Nanobody mutations against a Pseudomonadota acyl carrier protein

The starting design is a 121-residue nanobody modelled against acyl carrier protein from Pseudomonadota, on a largely helical face of the target. All structures and changes in binding described here are computed, and none has been checked by experiment.

Target sequence: MSESDRLVPKLVSLLEDFTQDWDRDSEAPMTRDTKLLADLGFESIDIIQLLVAIEQDITHKKVPFDQLLMSKGRYVDDLSIGQIADFLAQHTA

Starting design: QVQLQESGGGVVGPGGSLRLACAFSGRIFDSYIFAWFRQTPGEERDFVAAIAYGGDFASYGDFVEGRFTITRDNAKNTVNLQMNFLKPEDTADYYCAAKDASDRHGRFRYWGQGTQVTVSS

Modelled complex:
Amino acid sequence: MSESDRLVPKLVSLLEDFTQDWDRDSEAPMTRDTKLLADLGFESIDIIQLLVAIEQDITHKKVPFDQLLMSKGRYVDDLSIGQIADFLAQHTA
Amino acid sequence: QVQLQESGGGVVGPGGSLRLACAFSGRIFDSYIFAWFRQTPGEERDFVAAIAYGGDFASYGDFVEGRFTITRDNAKNTVNLQMNFLKPEDTADYYCAAKDASDRHGRFRYWGQGTQVTVSS
Repeated sequence: MSESDRLVPKLVSLLEDFTQDWDRDSEAPMTRDTKLLADLGFESIDIIQLLVAIEQDITHKKVPFDQLLMSKGRYVDDLSIGQIADFLAQHTA
Repeated sequence: QVQLQESGGGVVGPGGSLRLACAFSGRIFDSYIFAWFRQTPGEERDFVAAIAYGGDFASYGDFVEGRFTITRDNAKNTVNLQMNFLKPEDTADYYCAAKDASDRHGRFRYWGQGTQVTVSS
């Protein structure tokens, strides 16, 4: 079981809390493939708030999230739970 | 109390530049996420940019397309928005907003009164 796989449940728990007041289908389970914008209705502003919450609740340290948000000089269009988990696994000891 | 005051708005031609500033007064400047929003009459506010933790990472609305840069100056307790290659579509009231970074369920609670940006030929 990879470190990324261990992080997914933590991210799902945080995201369920983060979105608890949102108008979304709560019957659909969140998975590694769940996208923040396309599936959960995140706006760009919500992404920065989530990343701060990850540092506070999961990593307990700063993470170089500019590397997650930008790829080869371009902002990414969306992020999946799996992409976030993979990134965190690479940048936490 | 937290107070935000915008400045730097004005009238500029297409392709021009403006630099907005947001002066923060209140408790610990370093504990807030700051954002810029804009609004045209009859529309909901559009997210422009946000910044956390001394500029380590920022987020931008899709329409920004790399033209704007948000920065924060902790020594002066200000947040700035550098706006380049301005288009008529950027005409709006621009608002500075702040929220406590530790309040992950909170909305942006503190707002300035706004500064008008007009892009016209």

Residues are numbered sequentially along each chain, not by an antibody scheme. In CDR2, the binder's Phe57 lies against target Ile48, Leu51, Val52, Phe65, Asp66 and Leu69, while Ser59 hydrogen-bonds to the backbone of target Ser44. Binder Phe47 and Phe108 cover target Ile45. From CDR3, Lys99 hydrogen-bonds to target Gln49, and Arg104 forms salt bridges with target Asp17 and Asp57. This is the first working design, and each mutant is compared with the working design of the moment.

I33M + S59R lowers predicted affinity and is dropped. The mutant has no reliable placement on the target, so its contacts cannot be read. Binder Ile33 had rested on target Gln49 and Val52, and Ser59 on Ile48. Arginine may be too long for the serine's place, though the methionine could also be responsible.

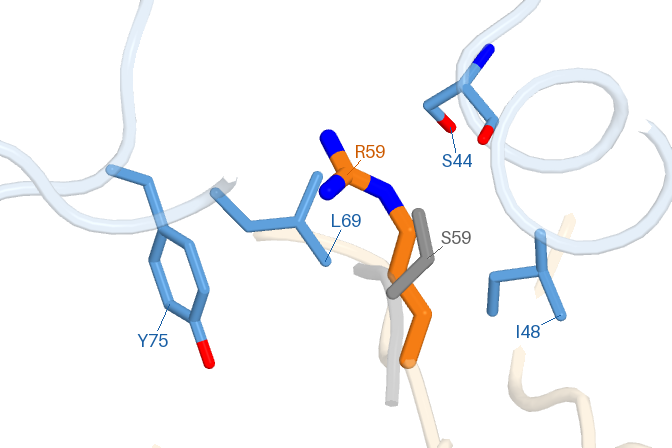
S59R near target Ser44, Ile48, Leu69 and Tyr75, with the old side chain gray, the new one orange and target residues blue. These views use one predicted model apiece and draw its polar contacts as dashes; the discussion ignores those that don't recur across predictions.

S59A + S102D outperforms in silico and becomes the working design. Ala59 gives up the hydrogen bond to target Ser44 but nestles against Ser44 and Ile48. Asp102 hydrogen-bonds to target Gln56, which the serine only grazed, while binder Tyr53 loses its bond to target Glu55. Either mutation could account for the gain.

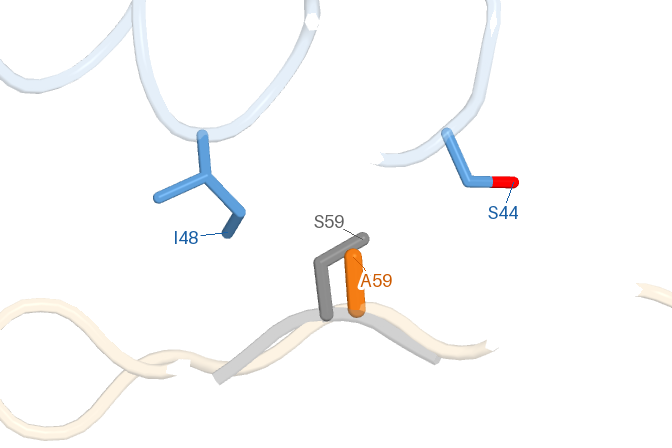
S59A beside target Ser44 and Ile48.

F29H + F57Y + A59S gives much higher predicted affinity, and all three mutations are carried forward. Tyr57 keeps most of the phenylalanine's packing, leaves target Leu69 and adds a hydrogen bond to target Glu55. A ring tipped with a hydroxyl plausibly suits this greasy patch with an acidic rim. Ser59 regains its bond to the target backbone, binder Phe37 and Ala50 pick up target Ile45 and Ile48 respectively, and Asp102 loses its bond to target Gln56. Position 29 makes no lasting contact in either form. The tyrosine is an attractive explanation, but its share is not isolated.

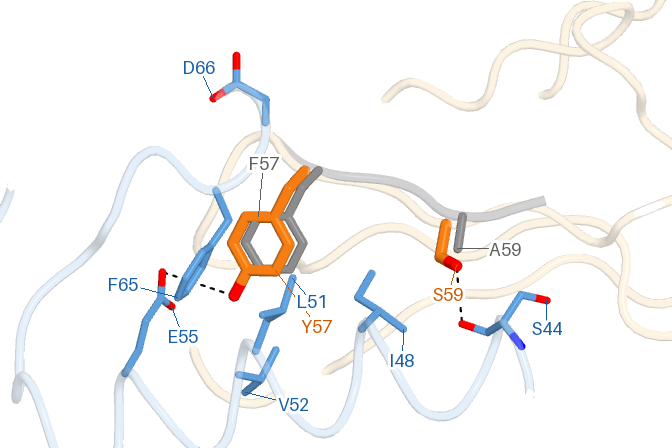
F57Y and A59S among target Ser44, Ile48, Leu51, Val52, Glu55, Phe65 and Asp66.

A50R + S59A is strongly disfavored by the calculation, and the working design stands. No dependable complex emerges. Since alanine at 59 was tolerated earlier, suspicion falls on Arg50, which puts a long, charged side chain where a methyl group met target Ile48.

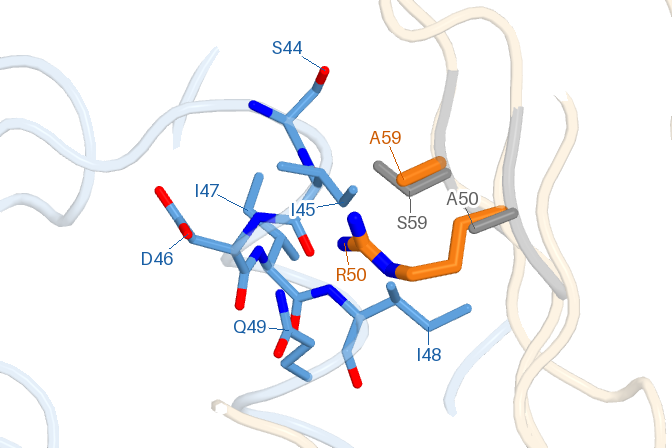
A50R and S59A laid onto the earlier design's pose, beside target Ser44 through Gln49.

I51L + A101Y leaves predicted affinity about level and is not adopted. Binder position 51 only brushes target Ile48 either way. Ala101 touched target Val52, whereas Tyr101 also reaches Ala53 and Gln56 and hydrogen-bonds to Asp57. Meanwhile binder Arg104 loses its salt bridges and its contact with target Phe18, so the new interactions may simply replace the old.

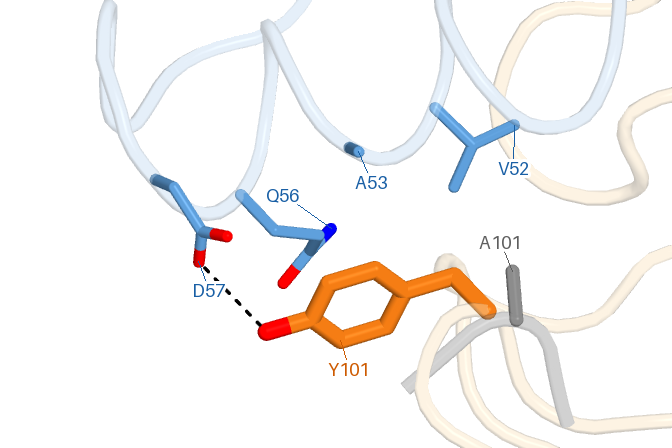
A101Y with target Val52, Ala53, Gln56 and Asp57.

G54D + D56E underperforms in silico and is set aside. Binder Asp54 gains a salt bridge and a backbone hydrogen bond with target Lys62, which the glycine hardly reached, and binder position 56 stays marginal to target Asp66. These contacts do not explain the decline, although losing glycine's flexibility could strain the loop.

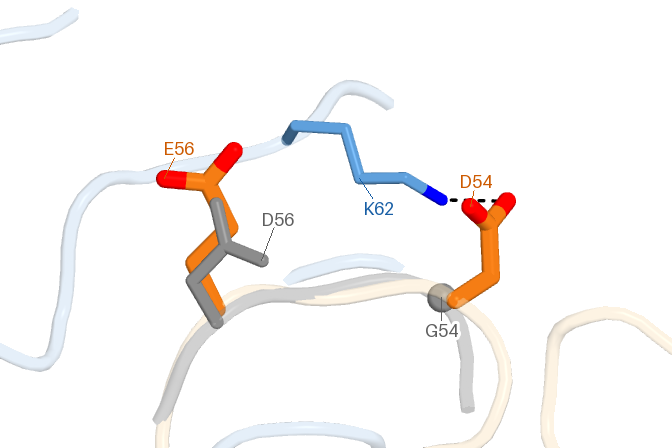
G54D and D56E, with target Lys62.

With D30A + S31D + A101W, predicted affinity is much lower, and nothing is kept. Binder position 30 remains peripheral, Asp31 turns a touch on target Gln56 into a hydrogen bond, and Trp101 extends from target Val52 to Gln56. However, binder Arg104 leaves target Phe18, and His105 loses a hydrogen bond to target Gln20. The bulky indole may unsettle the rest of CDR3.

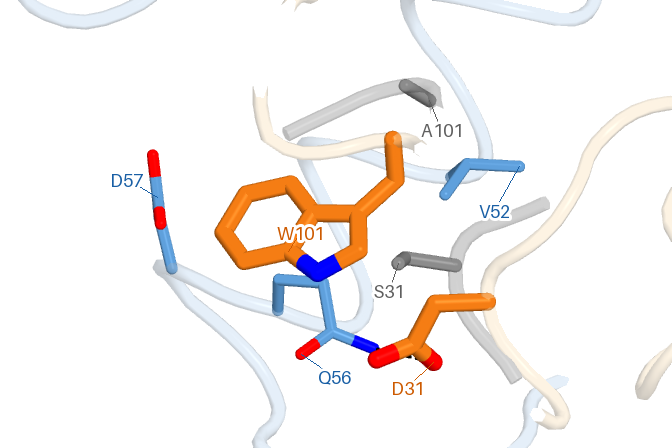
A101W and S31D near target Val52, Gln56 and Asp57.

The calculation disfavors Y57K + A58R, which is discarded. Lys57 retains much of the tyrosine's packing and forms a salt bridge with target Glu55, while Arg58, replacing a barely engaged alanine, forms one with target Asp66. Binder Asp102 regains its bond to target Gln56, and Arg104 slips off target Phe18. Exposed charge pairs may be poor compensation for an aromatic ring on a hydrophobic surface.

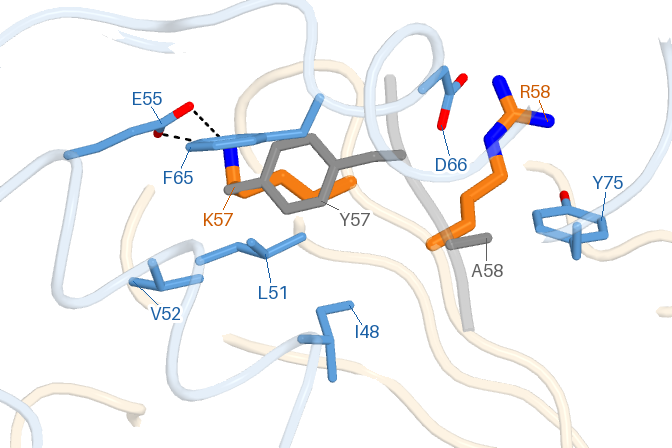
Y57K and A58R with target Ile48, Leu51, Val52, Glu55, Phe65, Asp66 and Tyr75.

I33M + Y57H underperforms by a wide margin and is also left behind. The model cannot settle on a binding position. Both mutations alter residues that lay on target Ile48 and Val52. Histidine is smaller and more polar than tyrosine, and methionine is floppier than isoleucine, so either could loosen that packing.

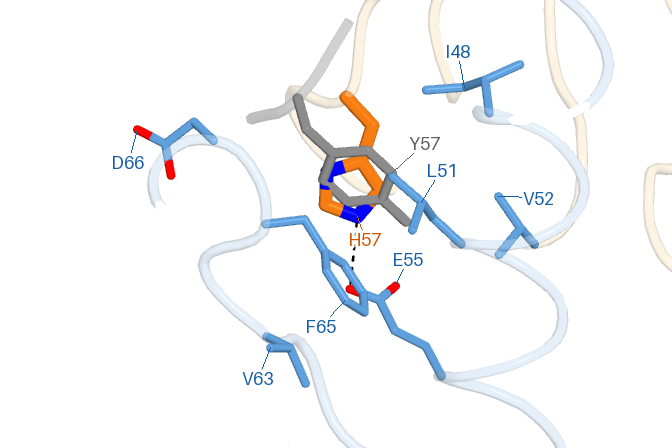
Y57H near target Ile48, Leu51, Val52, Glu55, Val63, Phe65 and Asp66.

Predicted affinity falls steeply for Y57W + S59K, so the working design is unchanged. The pose is too uncertain to interpret. Tryptophan is wider than tyrosine and lacks the hydroxyl suited to target Glu55, while lysine may not fit where serine met the backbone of target Ser44.

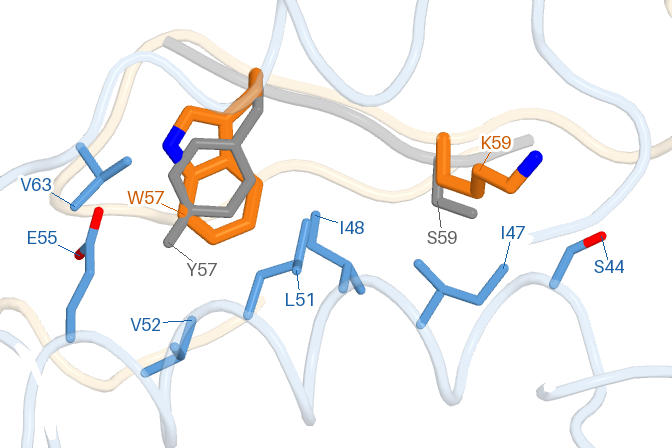
Y57W and S59K near target Ser44, Ile47, Ile48, Leu51, Val52, Glu55 and Val63.

S59F + A101I + F108Y is heavily disfavored in silico and goes no further. It too lacks a trustworthy pose. All three side chains grow, at sites that had met target Ser44 and Ile48, Val52, and Ile45 respectively. Phenylalanine at 59 fares poorly as arginine and lysine did, suggesting a size limit, although each came with other mutations.

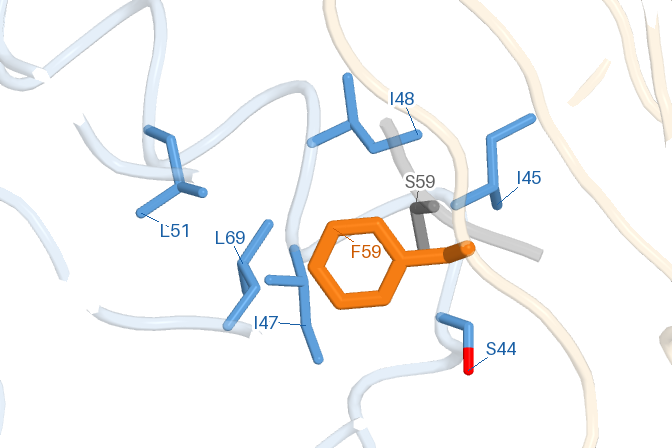
S59F near target Ser44, Ile45, Ile47, Ile48, Leu51 and Leu69.

Y57H + S59K + R104L has far lower predicted affinity and is rejected. No convincing docking is found. The mutant changes both CDR2 residues that hydrogen-bonded to target Glu55 and Ser44, and removes the charge that paired with target Asp17 and Asp57. The cost cannot be divided among them.

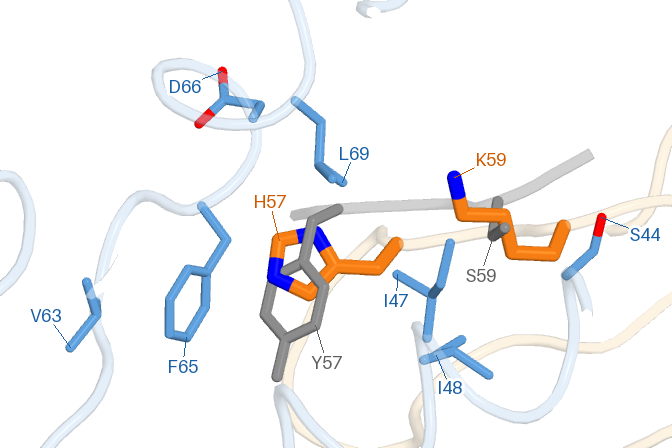
Y57H and S59K near target Ser44, Ile47, Ile48, Val63, Phe65, Asp66 and Leu69.

I51Q + K99L underperforms the working design in silico and is not retained. Leu99 still touches target Gln49 but cannot make the lysine's hydrogen bond, and binder Gln51 loses even a faint contact with target Ile48. Binder Phe37, Ala50 and Arg104 also come away from target Ile45, Ile48 and Phe18, which suggests a wider loosening.

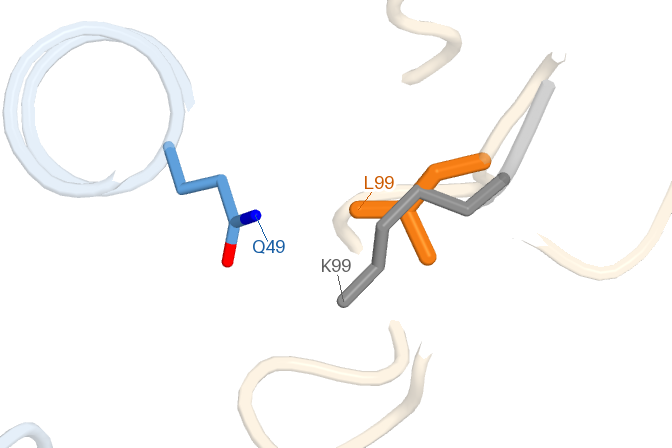
K99L beside target Gln49.

For I51L + A58L the calculation is strongly unfavorable, and both mutations are dropped. The two positions only skim the target, before and after. Binder Ala52 gains contact with target Ile48, while Phe37 and Lys99 lose packing on target Ile45 and Gln49. I51L appeared earlier in a neutral mutant, making Leu58 the likelier cause, but these small shifts hardly explain so large a loss.

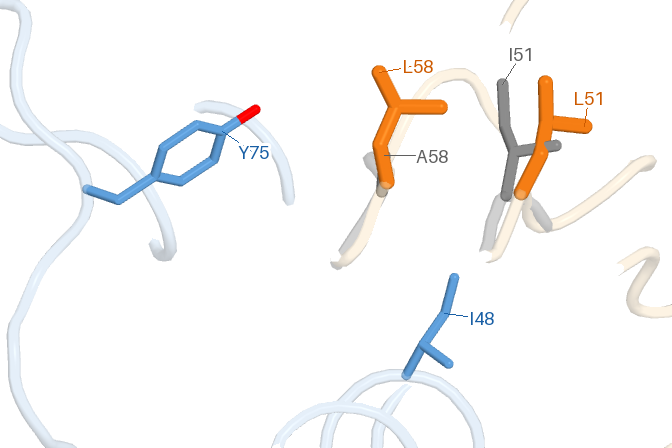
A58L and I51L with target Ile48 and Tyr75.

Y57F + A58P lowers predicted affinity, so the tyrosine and alanine stay. Phe57 keeps the hydrophobic contacts but loses the hydrogen bond to target Glu55 and the contact with Asp66. Pro58 remains at the fringe, near target Leu69 and Tyr75. This fits a useful role for the hydroxyl, though proline could also distort the binder's backbone.

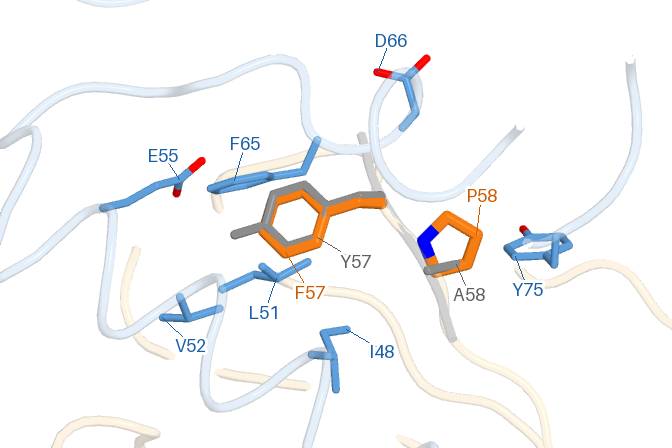
Y57F and A58P with target Ile48, Leu51, Val52, Glu55, Phe65, Asp66 and Tyr75.

A101V + D102S is favored by the calculation and becomes the working design. Val101 spreads the alanine's contact with target Val52 to Gln49 and Ala53, while binder Ile33 gives up Val52. Ser102 has no steady contact, and the aspartate had only been grazing target Gln56. Valine probably fills the space without disturbing Arg104, though removing a negative charge near an acidic surface may also help.

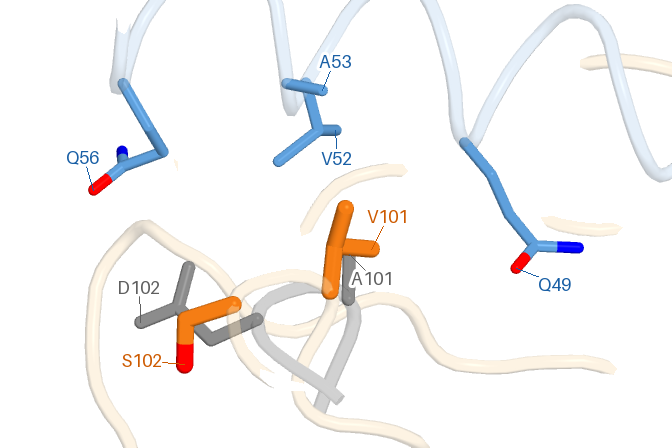
A101V and D102S near target Gln49, Val52, Ala53 and Gln56.

S31N + R104Y + H105R yields lower predicted affinity and is passed over. Asn31 touches target Gln56 as the serine did. Tyr104 lies against target Leu14, Phe18 and Ala53 and hydrogen-bonds to Asp17, but forfeits the arginine's salt bridges. Arg105 pairs with target Asp17, yet loses the histidine's hydrogen bonds to Gln20 and the Asp17 backbone, along with its Phe18 contact. The original pair seems better matched to this acidic edge.

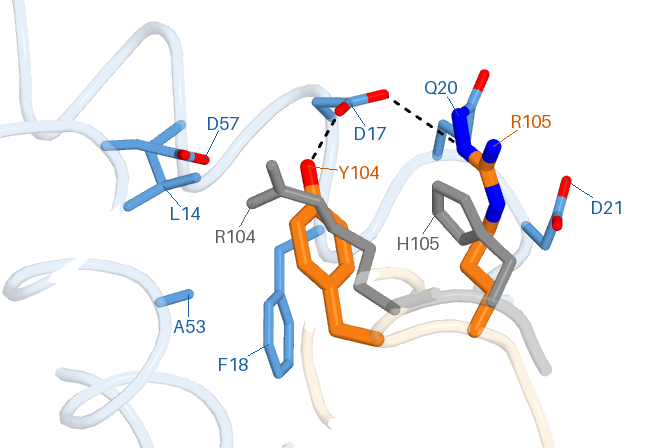
R104Y and H105R with target Leu14, Asp17, Phe18, Gln20, Asp21, Ala53 and Asp57.

Y57R + S59N + F108M underperforms badly in silico and is abandoned. Arg57 leaves the tyrosine's patch and touches only target Leu69. Asn59 rests on target Ser44 without the backbone hydrogen bond, Met108 scarcely reaches target Ile45, and binder Tyr60 loses target Tyr75. Such broad loss of packing probably explains the result.

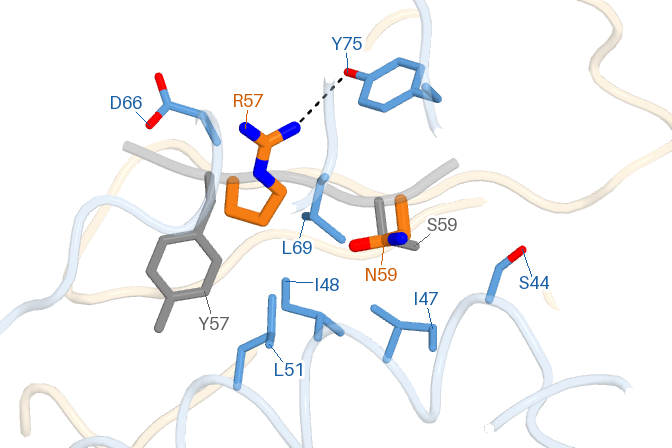
Y57R and S59N near target Ser44, Ile47, Ile48, Leu51, Asp66, Leu69 and Tyr75.

V101T + F108Y sharply reduces predicted affinity, leaving the working design in place. Thr101 keeps target Gln49 but loses Val52 and Ala53, and Tyr108 still sits on target Ile45. Binder Ile33 returns to target Val52, and Arg104 gains a backbone hydrogen bond to Gln49. Each mutation brings a hydroxyl to a nonpolar contact, which may be costly to strip of water.

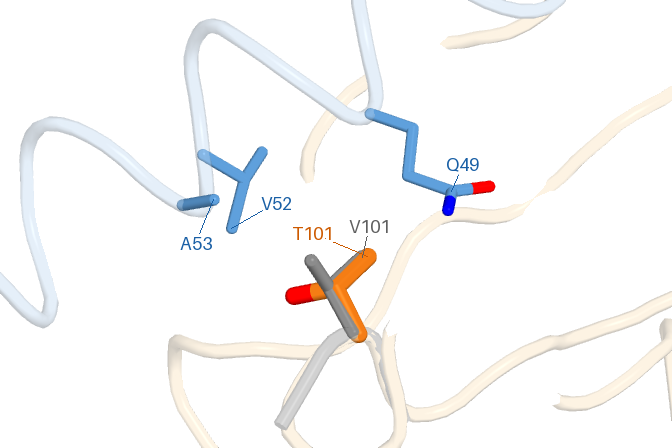
V101T beside target Gln49, Val52 and Ala53.

The best design overall is the one reached with A101V + D102S. It differs from the start by F29H + F57Y + A101V, with a confidently modelled interface and much higher predicted affinity.

Final design: QVQLQESGGGVVGPGGSLRLACAFSGRIHDSYIFAWFRQTPGEERDFVAAIAYGGDYASYGDFVEGRFTITRDNAKNTVNLQMNFLKPEDTADYYCAAKDVSDRHGRFRYWGQGTQVTVSS

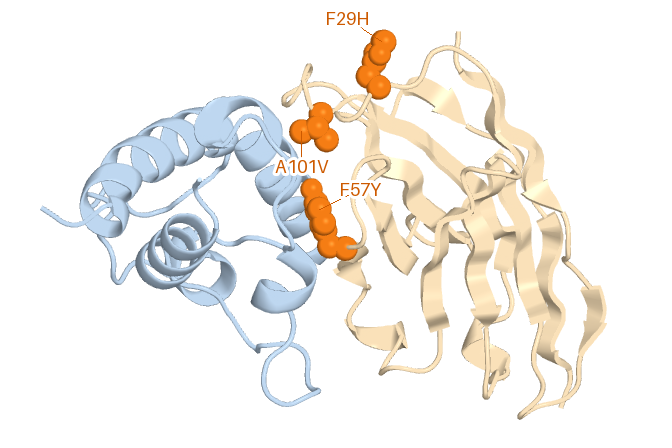
The final complex, with the target pale blue, the binder pale orange and side chains that differ from the start as orange spheres.

The predictions favor a binder that closely covers target Ile45, Ile48 and Val52 and makes hydrogen bonds around them. They favor tyrosine at binder position 57, packed on the hydrophobic patch and bonded to target Glu55, and a compact nonpolar residue such as valine at 101. Small side chains are preferred at 50 and 59, with Ser59 reaching the backbone of target Ser44. Ile33 and Phe108 are best kept for packing, Lys99 for target Gln49, and Arg104 and His105 for the acidic edge around target Asp17.

The calculations argue against bulk at binder positions 50 and 59, replacing Ala58, trading the ring at 57 for a positive charge, and adding hydroxyls at 101 and 108 together. New salt bridges alone are a poor guide to predicted affinity here. Because every mutant combines mutations, these preferences for individual positions remain inferences.